Tuning an antibody Fv against a Staufen RNA-binding domain

Target, a DRBM domain of the Drosophila melanogaster maternal effect protein Staufen: TPMCLVNELARYNKITHQYRLTEERGPAHCKTFTVTLMLGDEEYSADGFKIKKAQHLAASKAIEETMY

Starting Fv: VH: QVQLVQSGAEVKKPGASVKVSCKASGYDITYYDLNWMRQAPGQGLEWMGWILPELGFITYADKFQGRVTFTLDTSISTAYMELSRLRSDDTAVYYCARGLGDIEDALAYWGQGTLVTVSS VL: DVVMTQSPLSLPVTLGQPASISCRSSQSLLDSDGDNDLHWYLQKPGQSPQLLIYLASNRASGVPDRFSGSGSGTDFTLKISRVEAEDVGVYYCMQDIQISLTFGQGTKLEIK

Predicted structure:
């Protein structure tokens, strides 16, 4: 999974990583969530109607774009 | 071989608390959410909430907000659900379950269930 | 919360005959990836629920091909082409389009 890959990449490069739920928007029954991944000095954010989807997309973006 | 093994049956009096454990093996519990459900005798399944370990995020179903607490001890790969101020209508089998993958909550792996009986 | 309504709630079936279970949601379960976030479970007597169908139409590992799921949006169907004795139990649909998971009331399948 992308989250497993991020963890392996962070361990290999001896950098930290952390996910944070940075925003919730909209009514209770139809919220949009923003999850932000901090990967070393890089930052990747993504939105989703599900927290797990937003987290997955942030990790995927990191794997695709990271300089590490 | 993903496995979820729950603690044994408990008998409690109204007003007490119960803490049910769910020990995970065959995967790393930090990468997957863990859901808690219950099922009263002869009734359907009811979702109680979930814990999302990587984010440190917990959501409790509205019905249980204020009475339920989910915790995690990653050093022993064990999750806990504690329900306080028990009532007779909290008598149920309690389940932990993990989704099939990291996105969808198609609950593929279930614990064997823990019967909690609340009687006066 | 998304309300899940199953019909019928009780389903007596003759061995070897087909069975069909309906599940209706109070709002669309079609997500942004084009998947329907609807899953089916069987709880055999005395057992934990087991996953049968995920994302409306995909059979879980080890599930016989006589089980099939169909539907989209708000209306979903689970079909058993030929009921066997081991299929007895309570069938549940469940949605995960939102953070709060909800189950249908259950359909009890019995051999008559």
């Amino acid at each position: 999974t992308p989250m497993c890959l991020v963890n392996e990449l962070a361990r290999y490069n001896k950098i930290t990583h952390q996910y944070r739920l940075t925003e919730e928007r909209g009514p209770a029954h139809c919220k949009t969530f923003t999850v932000t991944l901090m990967l070393g000095d890089e930052e990747y954010s993504a939105d989703g109607f599900k927290i797990k989807k937003a987290q997955h997309l942030a990790a995927s973006k990191a794997i695709e774009e990271t300089m590490y | 071989q993903v496995q979820l093994v729950q603690s044994g049956a408990e008998v409690k009096k109204p007003g007490a608390s119960v803490k049910v454990s769910c020990k995970a093996s065959g995967y790393d519990i930090t990468y997957y959410d863990l859901n808690w459900m219950r099922q009263a005798p002869g009734q359907g399944l009811e979702w109680m909430g979930w814990i999302l370990p990587e984010l440190g995020f917990i959501t409790y179903a509205d019905k249980f907000q204020g009475r339920v607490t989910f915790t995690l001890d990653t050093s022993i790969s064990t999750a806990y659900m504690e329900l306080s101020r028990l009532r007779s209508d909290d008598t149920a089998v309690y389940y932990c379950a993990r989704g099939l993958g990291d996105i969808e909550d198609a609950l593929a792996y279930w614990g064997q269930g823990t019967l909690v009986t609340v009687s006066s | 919360d998304v309300v899940m309504t199953q019909s019928p709630l009780s389903l007596p079936v003759t061995l070897g005959q087909p069975a069909s279970i309906s599940c209706r949601s109070s709002q669309s379960l079609l997500d942004s990836d084009g998947d329907n976030d609807l899953h089916w479970y069987l709880q055999k007597p005395g057992q934990s629920p087991q996953l049968l169908i995920y994302l409306a139409s995909n059979r879980a590992s080890g599930v016989p091909d006589r089980f099939s799921g169909s539907g989209s949006g708000t209306d979903f169907t689970l079909k058993i082409s030929r009921v066997e004795a081991e299929d007895v139990g309570v069938y549940y649909c469940m949605q995960d389009i939102q953070i709060s998971l909800t189950f249908g009331q259950g359909t009890k399948l019995e051999i008559k």

The site centred on the target's Lys50, Lys52 and Lys53, at the start of a helix. Lys52 formed salt bridges with VH Asp33 and VH Asp105, Lys50 with VL Asp37 and VL Asp96, and Lys53 with VL Asp33. Alongside them, CDR-H2 covered a target strand around Tyr19 and Leu21.

Binder residues carry VH or VL, and numbering is sequential along each chain. All structures and outcomes here were computed, with nothing measured at the bench.

1. The VH L55Q swap was predicted to be detrimental relative to the starting Fv, which remained the working design. This CDR-H2 leucine had rested against target Tyr19, Arg20 and Gln55. With glutamine, the complex could not be modelled reliably, so I can only infer that a polar amide suited this patch less well than a hydrophobic side chain.

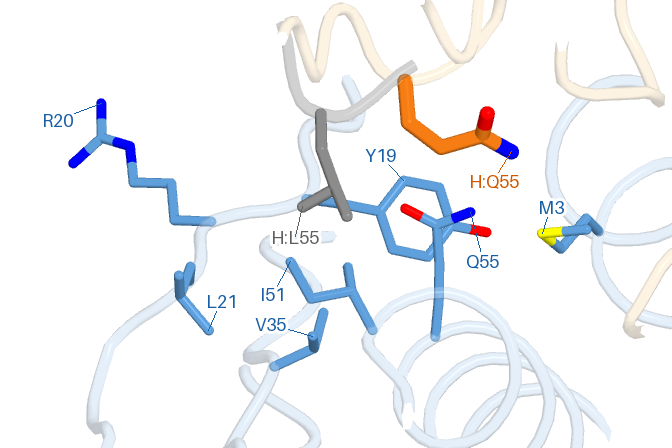
VH L55Q near target Tyr19, Arg20, Leu21 and Gln55, with the old side chain gray, the new one orange and target residues blue. Dashes in these pictures mark polar contacts in a single prediction; the text follows the consensus of the predictions, so the two can differ.

2. With VL D37Y, D96Q and Q98Y, the binder was expected to bind about as before, and the swaps were not kept. Both aspartates gave up their salt bridges to target Lys50, although VL Tyr37 lay against that lysine and VL Gln96 retained a backbone hydrogen bond to it. VL Tyr98 traded target His29 for Cys30 and Phe49. The pose shifted, and the new packing may have offset the lost charge pairing.

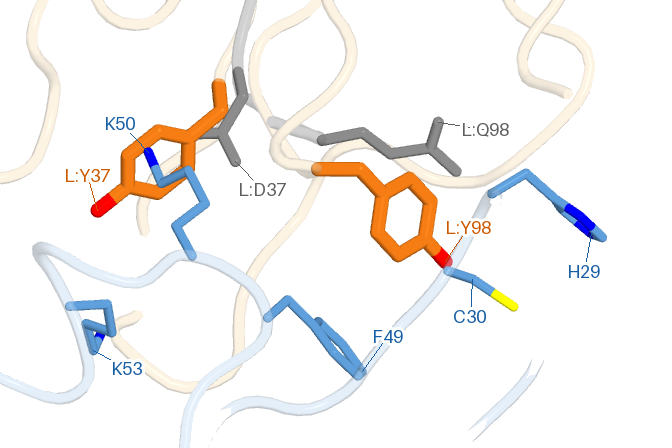
VL Q98Y and D37Y with target His29, Cys30, Phe49, Lys50 and Lys53.

3. Predicted binding strength for VH F57R plus VL Q98G seemed level with the working design, which stayed unchanged. VH Phe57 had covered target Leu21 and Ile51, whereas the arginine formed a salt bridge with target Glu24. VL Gly98 lost the glutamine's hold on target His29 and only grazed Ala28. New contacts, including VH Leu55 against target Ile51, plausibly balanced the losses.

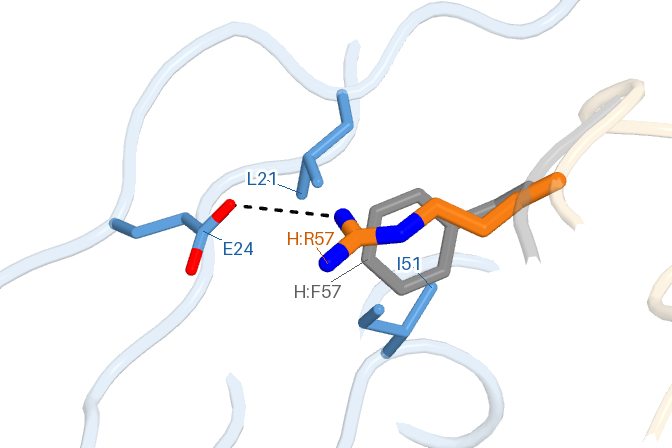
VH F57R with target Leu21, Glu24 and Ile51.

4. The design combining VH L52Q with VL D33Y and Q98T drew a strongly detrimental prediction and was dropped. The original residues had engaged target Lys52, Lys53 and His29, respectively, through packing, a salt bridge and a hydrogen bond. No trustworthy pose emerged afterwards, and the blame could not be pinned on any one swap.

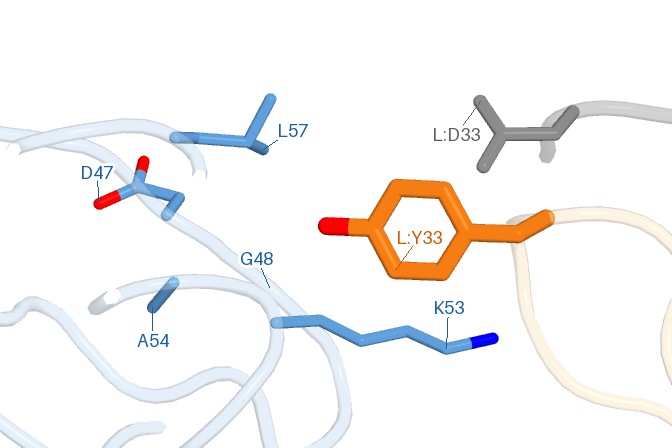
VL D33Y with target Asp47, Gly48, Lys53, Ala54 and Leu57.

5. After VL D37Q alone, the modelled binder engaged the target about as readily as before, so the aspartate stayed. Glutamine lost the salt bridge and only brushed target Lys50, but VH Asp105 picked up a salt bridge to the same lysine. Another acid could apparently cover for this one.

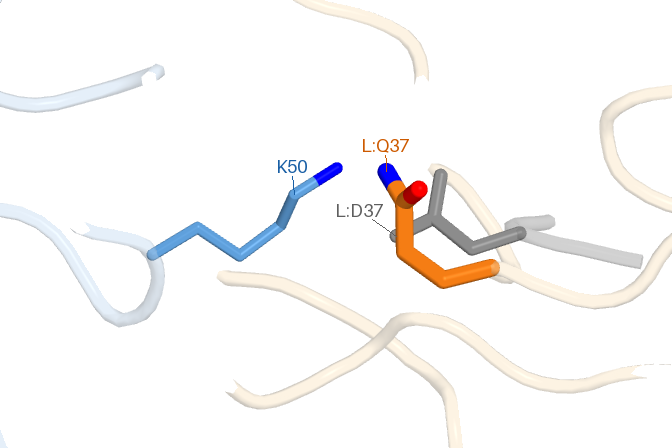
VL D37Q beside target Lys50.

6. Computed binding strength for VH I103H was lower than for the working design. The CDR-H3 isoleucine had leaned on target Lys53 and His56 and made a backbone hydrogen bond to Lys52. Histidine kept only the His56 contact. Its flat, polar ring probably fitted this helix face less well, even though CDR-L1 gained salt bridges to target Lys53.

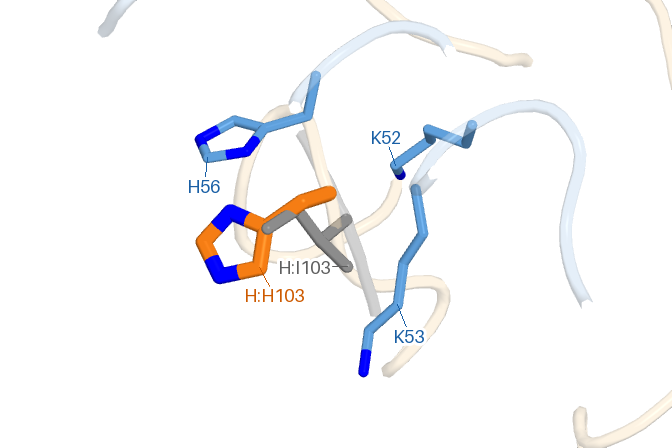
VH I103H with target Lys52, Lys53 and His56.

7. For VH I103V, the predicted verdict was also detrimental. Valine touched target His56 and made a backbone hydrogen bond to it, but lost the Lys53 packing and the bond to Lys52. Since valine is just one carbon smaller, isoleucine's reach and shape seemed to matter beyond simple hydrophobicity. Isoleucine stayed.

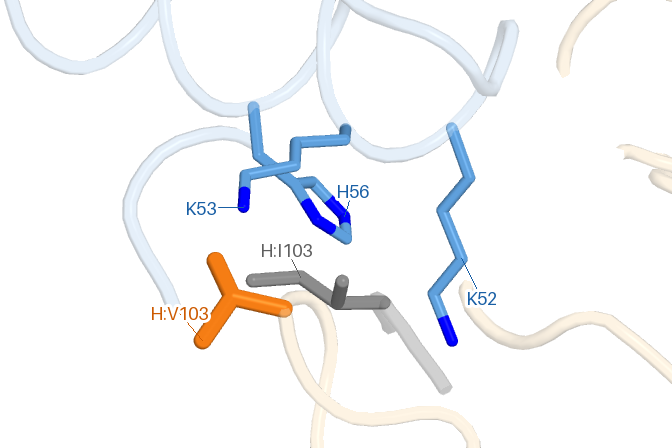
VH I103V with target Lys52, Lys53 and His56.

8. Carrying VH G101E and VL I99Y, the binder was predicted to bind less readily, and neither swap went forward. The glycine had sat at the edge of target Lys52, while the glutamate reached Thr1. VL Tyr99 met target Phe33 as the isoleucine had. Elsewhere, CDR-H3 lost packing against target Met3 and His56. Replacing a flexible glycine may have distorted that loop, though the tyrosine could also have contributed.

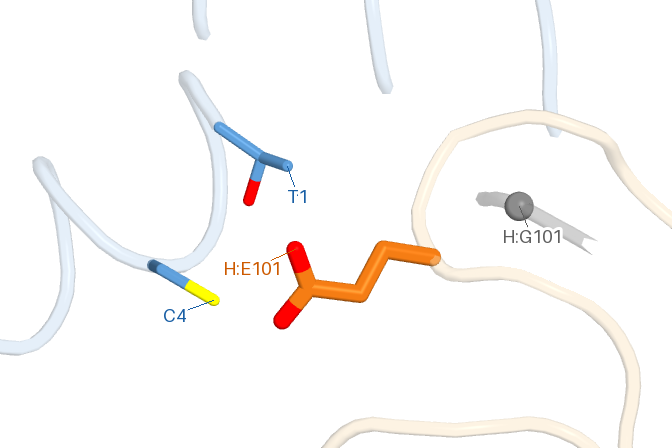
VH G101E with target Thr1 and Cys4.

9. Modelled binding for VH D33Y and I103E with VL D37Q looked weaker than for the working design, which was retained. VH Tyr33 still lay against target Lys52 and bonded to its backbone, but the salt bridge was gone. VH Glu103 kept only target His56, and VL Gln37 hardly reached Lys50. Because VL D37Q alone had been neutral, the VH swaps were the likelier cause.

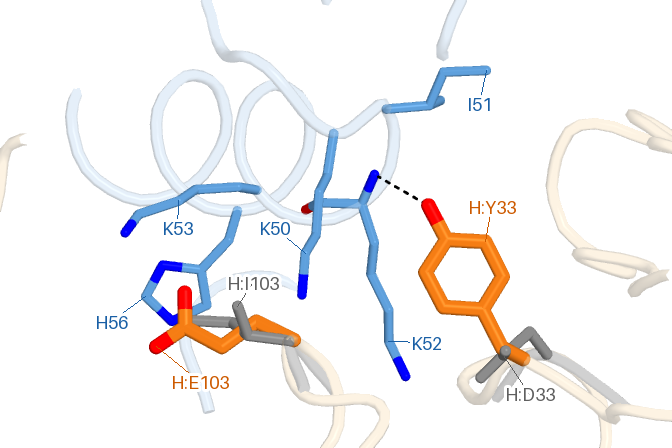
VH I103E and D33Y with target Lys50, Ile51, Lys52, Lys53 and His56.

10. VH D102P was predicted to be beneficial, and this became the working design. The aspartate had contacted target Thr1 and Met3 and hydrogen-bonded to His56, whereas proline merely skimmed Thr1 and Lys52. The contacts did not explain the gain. Proline restricts the backbone, so it may have held CDR-H3 in a useful shape.

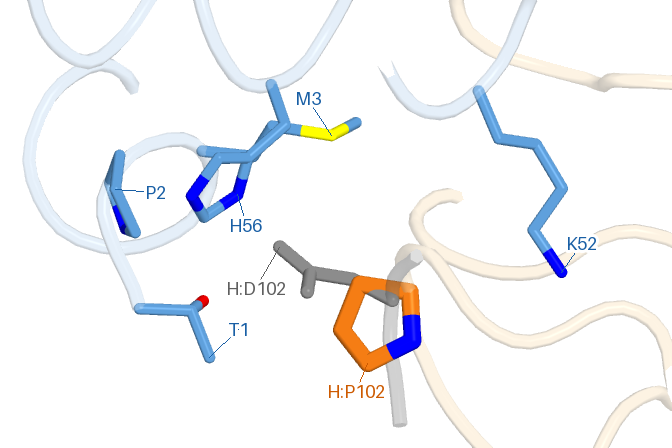
VH D102P with target Thr1, Pro2, Met3, Lys52 and His56.

11. With VL D35Y, the binder was expected to bind far less readily, and the swap was discarded. This CDR-L1 aspartate had no consistent partner on the target, and the variant could not be placed with confidence. No lost contact accounted for the size of the drop.

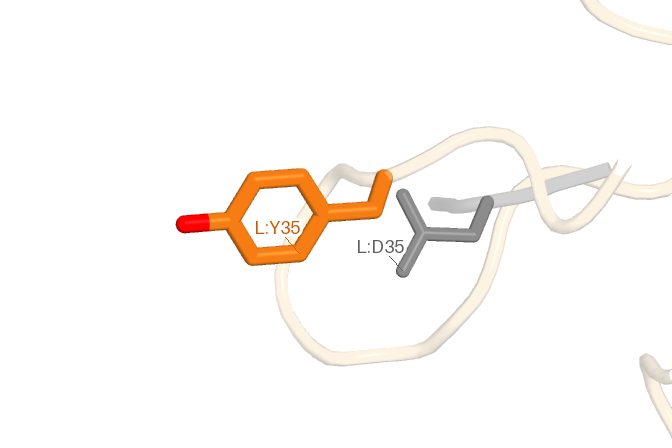
VL D35Y, with no target residue close enough to draw.

12. Predicted binding strength for VH Y31D with VL I99L and L101R was higher than for the working design, and all three were carried forward. VH Tyr31 had covered target Met3, Cys4 and Asn7, hydrogen-bonding to the last, while the aspartate only grazed Met3 and Cys4. VL Leu99 kept the contact with target Phe33, and VL position 101 made no lasting contact either way. Meanwhile, VH Trp50 gained packing on target Ile51, and VH Leu55 on Val35 and Ile51. Closer seating of CDR-H2 may explain the gain, but no swap could be credited individually.

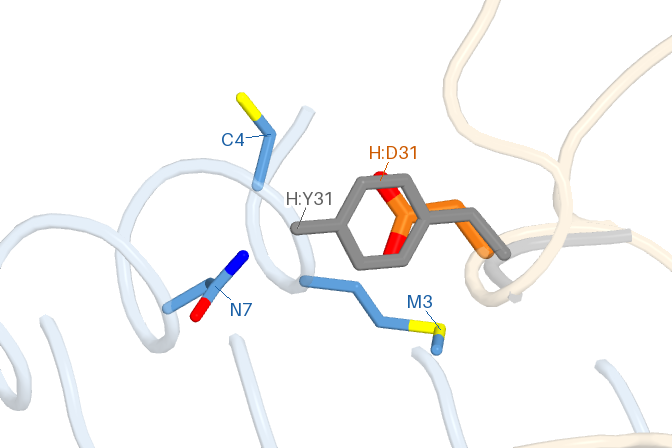
VH Y31D with target Met3, Cys4 and Asn7.

13. The computed verdict on VL D96S was inconsequential, and it was not kept. Serine lost both the salt bridge and the backbone hydrogen bond to target Lys50, while VL Asp31 formed a new salt bridge to it. As in design 5, the acids around this lysine seemed able to stand in for one another.

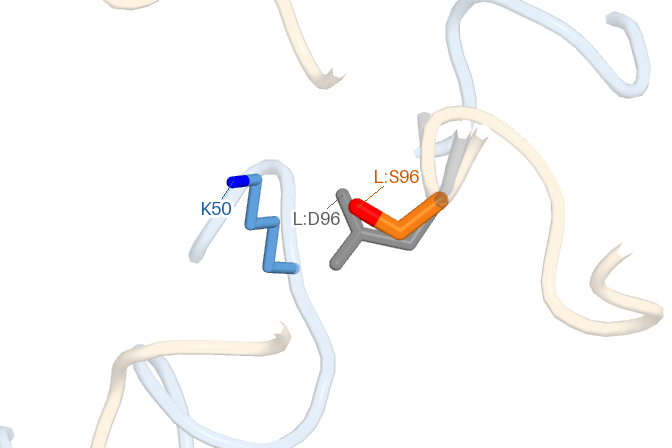
VL D96S beside target Lys50.

14. Given VH E54A and VL D31Y, the binder was predicted to bind less readily, so both were dropped. VH Ala54 still touched target Tyr19 but lost the glutamate's Met3 contact and hydrogen bond to His17. VL Tyr31 kept the aspartate's contact with target Phe49 and added hydrogen bonds to the backbone of Phe49 and Lys50. However, VH Trp50 and VH Leu55 both came off target Ile51, and the CDR-H2 losses may have outweighed those additions.

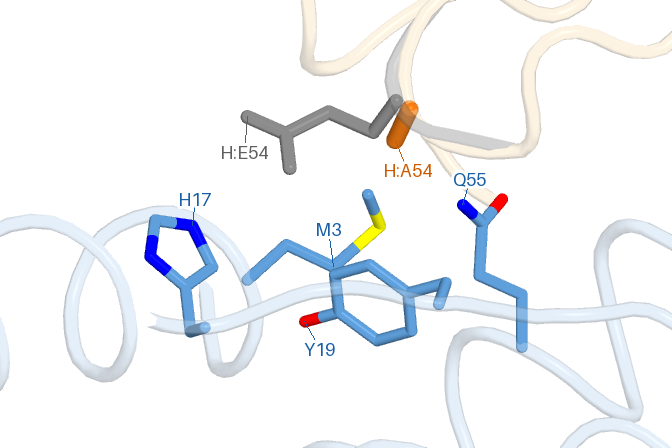
VH E54A with target Met3, His17, Tyr19 and Gln55.

15. Computed binding strength for VH E104W was far below that of the working design, so glutamate stayed. It had made a backbone hydrogen bond to target Lys52, and the tryptophan variant gave no dependable pose. A bulky ring may have disrupted CDR-H3, or the negative charge may have mattered near the target's lysines.

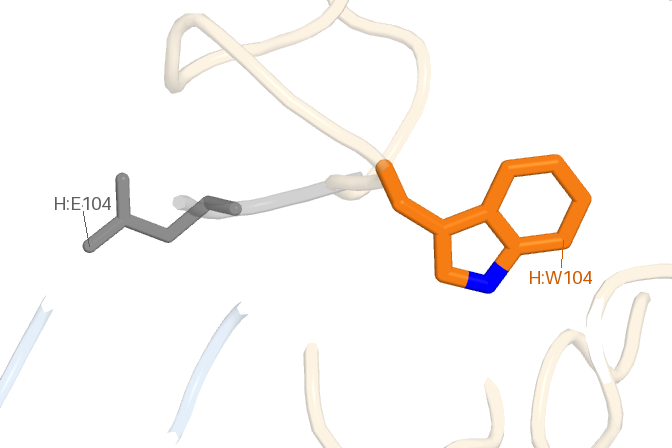
VH E104W, with the old binder laid onto the new pose and no target residue close enough to draw.

16. VH L34I plus G56D was predicted to be slightly beneficial and became the working design. Neither position held a stable target contact before or after, and VL Asp31 and VL Ile97 lost their packing on target Phe49. The contacts left the small gain unexplained, though a subtle loop adjustment or extra negative charge could have helped.

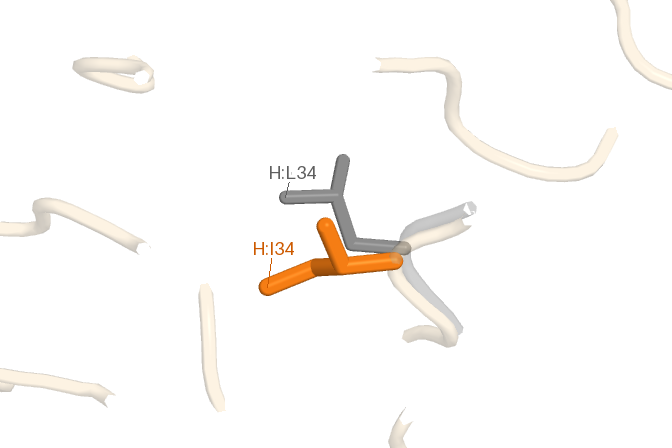
VH L34I, with no target residue within drawing range.

17. With VH G99S and VL A56G, the binder was expected to bind much as before, and neither was adopted. VH Ser99 hydrogen-bonded to target Lys52, which the glycine had scarcely reached, while VL position 56 stayed out of steady contact. The new bond may have been cancelled by VH Leu52 leaving target Lys52 and VH Glu54 losing its bond to target His17.

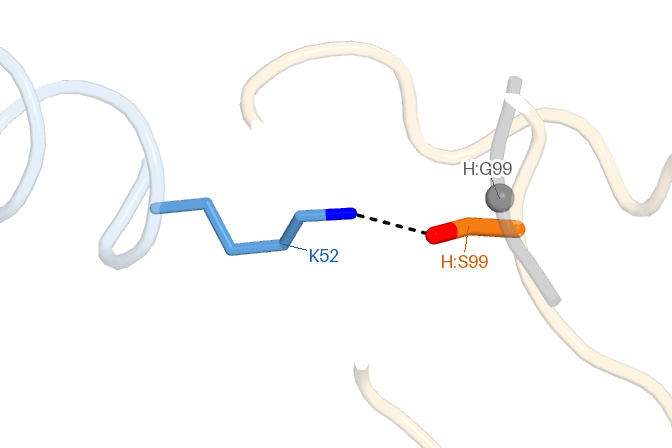
VH G99S beside target Lys52.

18. Modelled binding strength for VH L100I with VL D35Y seemed level with the working design, which stayed in place. Neither position engaged the target consistently before or after, and VH Leu55 lost its contact with target Gln55. VL D35Y had been very damaging in design 11, so its effect may depend on the surrounding sequence or reflect uncertainty in the prediction.

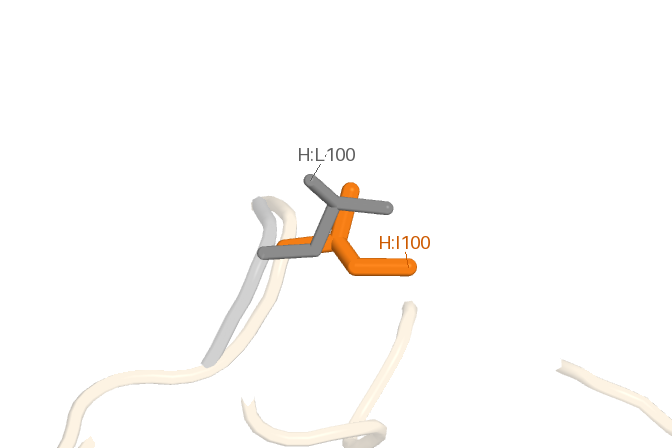
VH L100I, with no target residue near enough to show.

The best overall was design 16: VH: QVQLVQSGAEVKKPGASVKVSCKASGYDITDYDINWMRQAPGQGLEWMGWILPELDFITYADKFQGRVTFTLDTSISTAYMELSRLRSDDTAVYYCARGLGPIEDALAYWGQGTLVTVSS VL: DVVMTQSPLSLPVTLGQPASISCRSSQSLLDSDGDNDLHWYLQKPGQSPQLLIYLASNRASGVPDRFSGSGSGTDFTLKISRVEAEDVGVYYCMQDIQLSRTFGQGTKLEIK

It carried VH Y31D, L34I, G56D and D102P with VL I99L and L101R. It was predicted to bind far better than the starting Fv, with moderate confidence in the modelled interface.

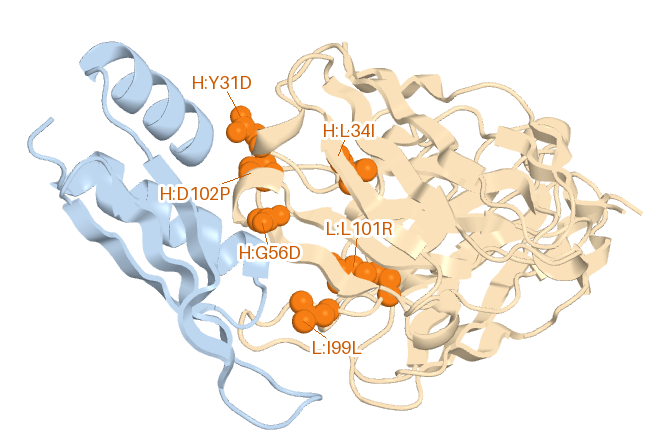
The whole final complex, with the target pale blue, the binder pale orange and side chains that differ from the start as orange spheres.

Taken together, the predictions favored acids around the target's lysines and hydrophobic packing beside them. Target Lys52 was the hub, paired with VH Asp33 and VH Asp105, flanked by VH Trp50 and VH Leu52, and bonded to the CDR-H3 backbone. Target Lys53 paired with VL Asp33. Target Lys50 was forgiving, tolerating the loss of VL Asp37 or VL Asp96.

For packing, the predictions favored leucine over glutamine at VH 55, facing target Tyr19, Leu21, Val35 and Ile51, and isoleucine at VH 103, against target Lys53 and His56. Proline was preferred to aspartate at VH 102. The best design also kept VH Glu54 bonded to target His17 and an aliphatic residue at VL 99 on target Phe33, while VH 57 and VL 98 accepted quite different side chains in some combinations.

The changes to avoid, by these predictions, were a polar amide at VH 55, a smaller or polar residue at VH 103, and tryptophan at VH 104. Tyrosine in place of VH Asp33 or VL Asp33 was also suspect, though tested only alongside other swaps. Added contacts alone were a poor guide, so a swap was best judged by what it did to the whole interface.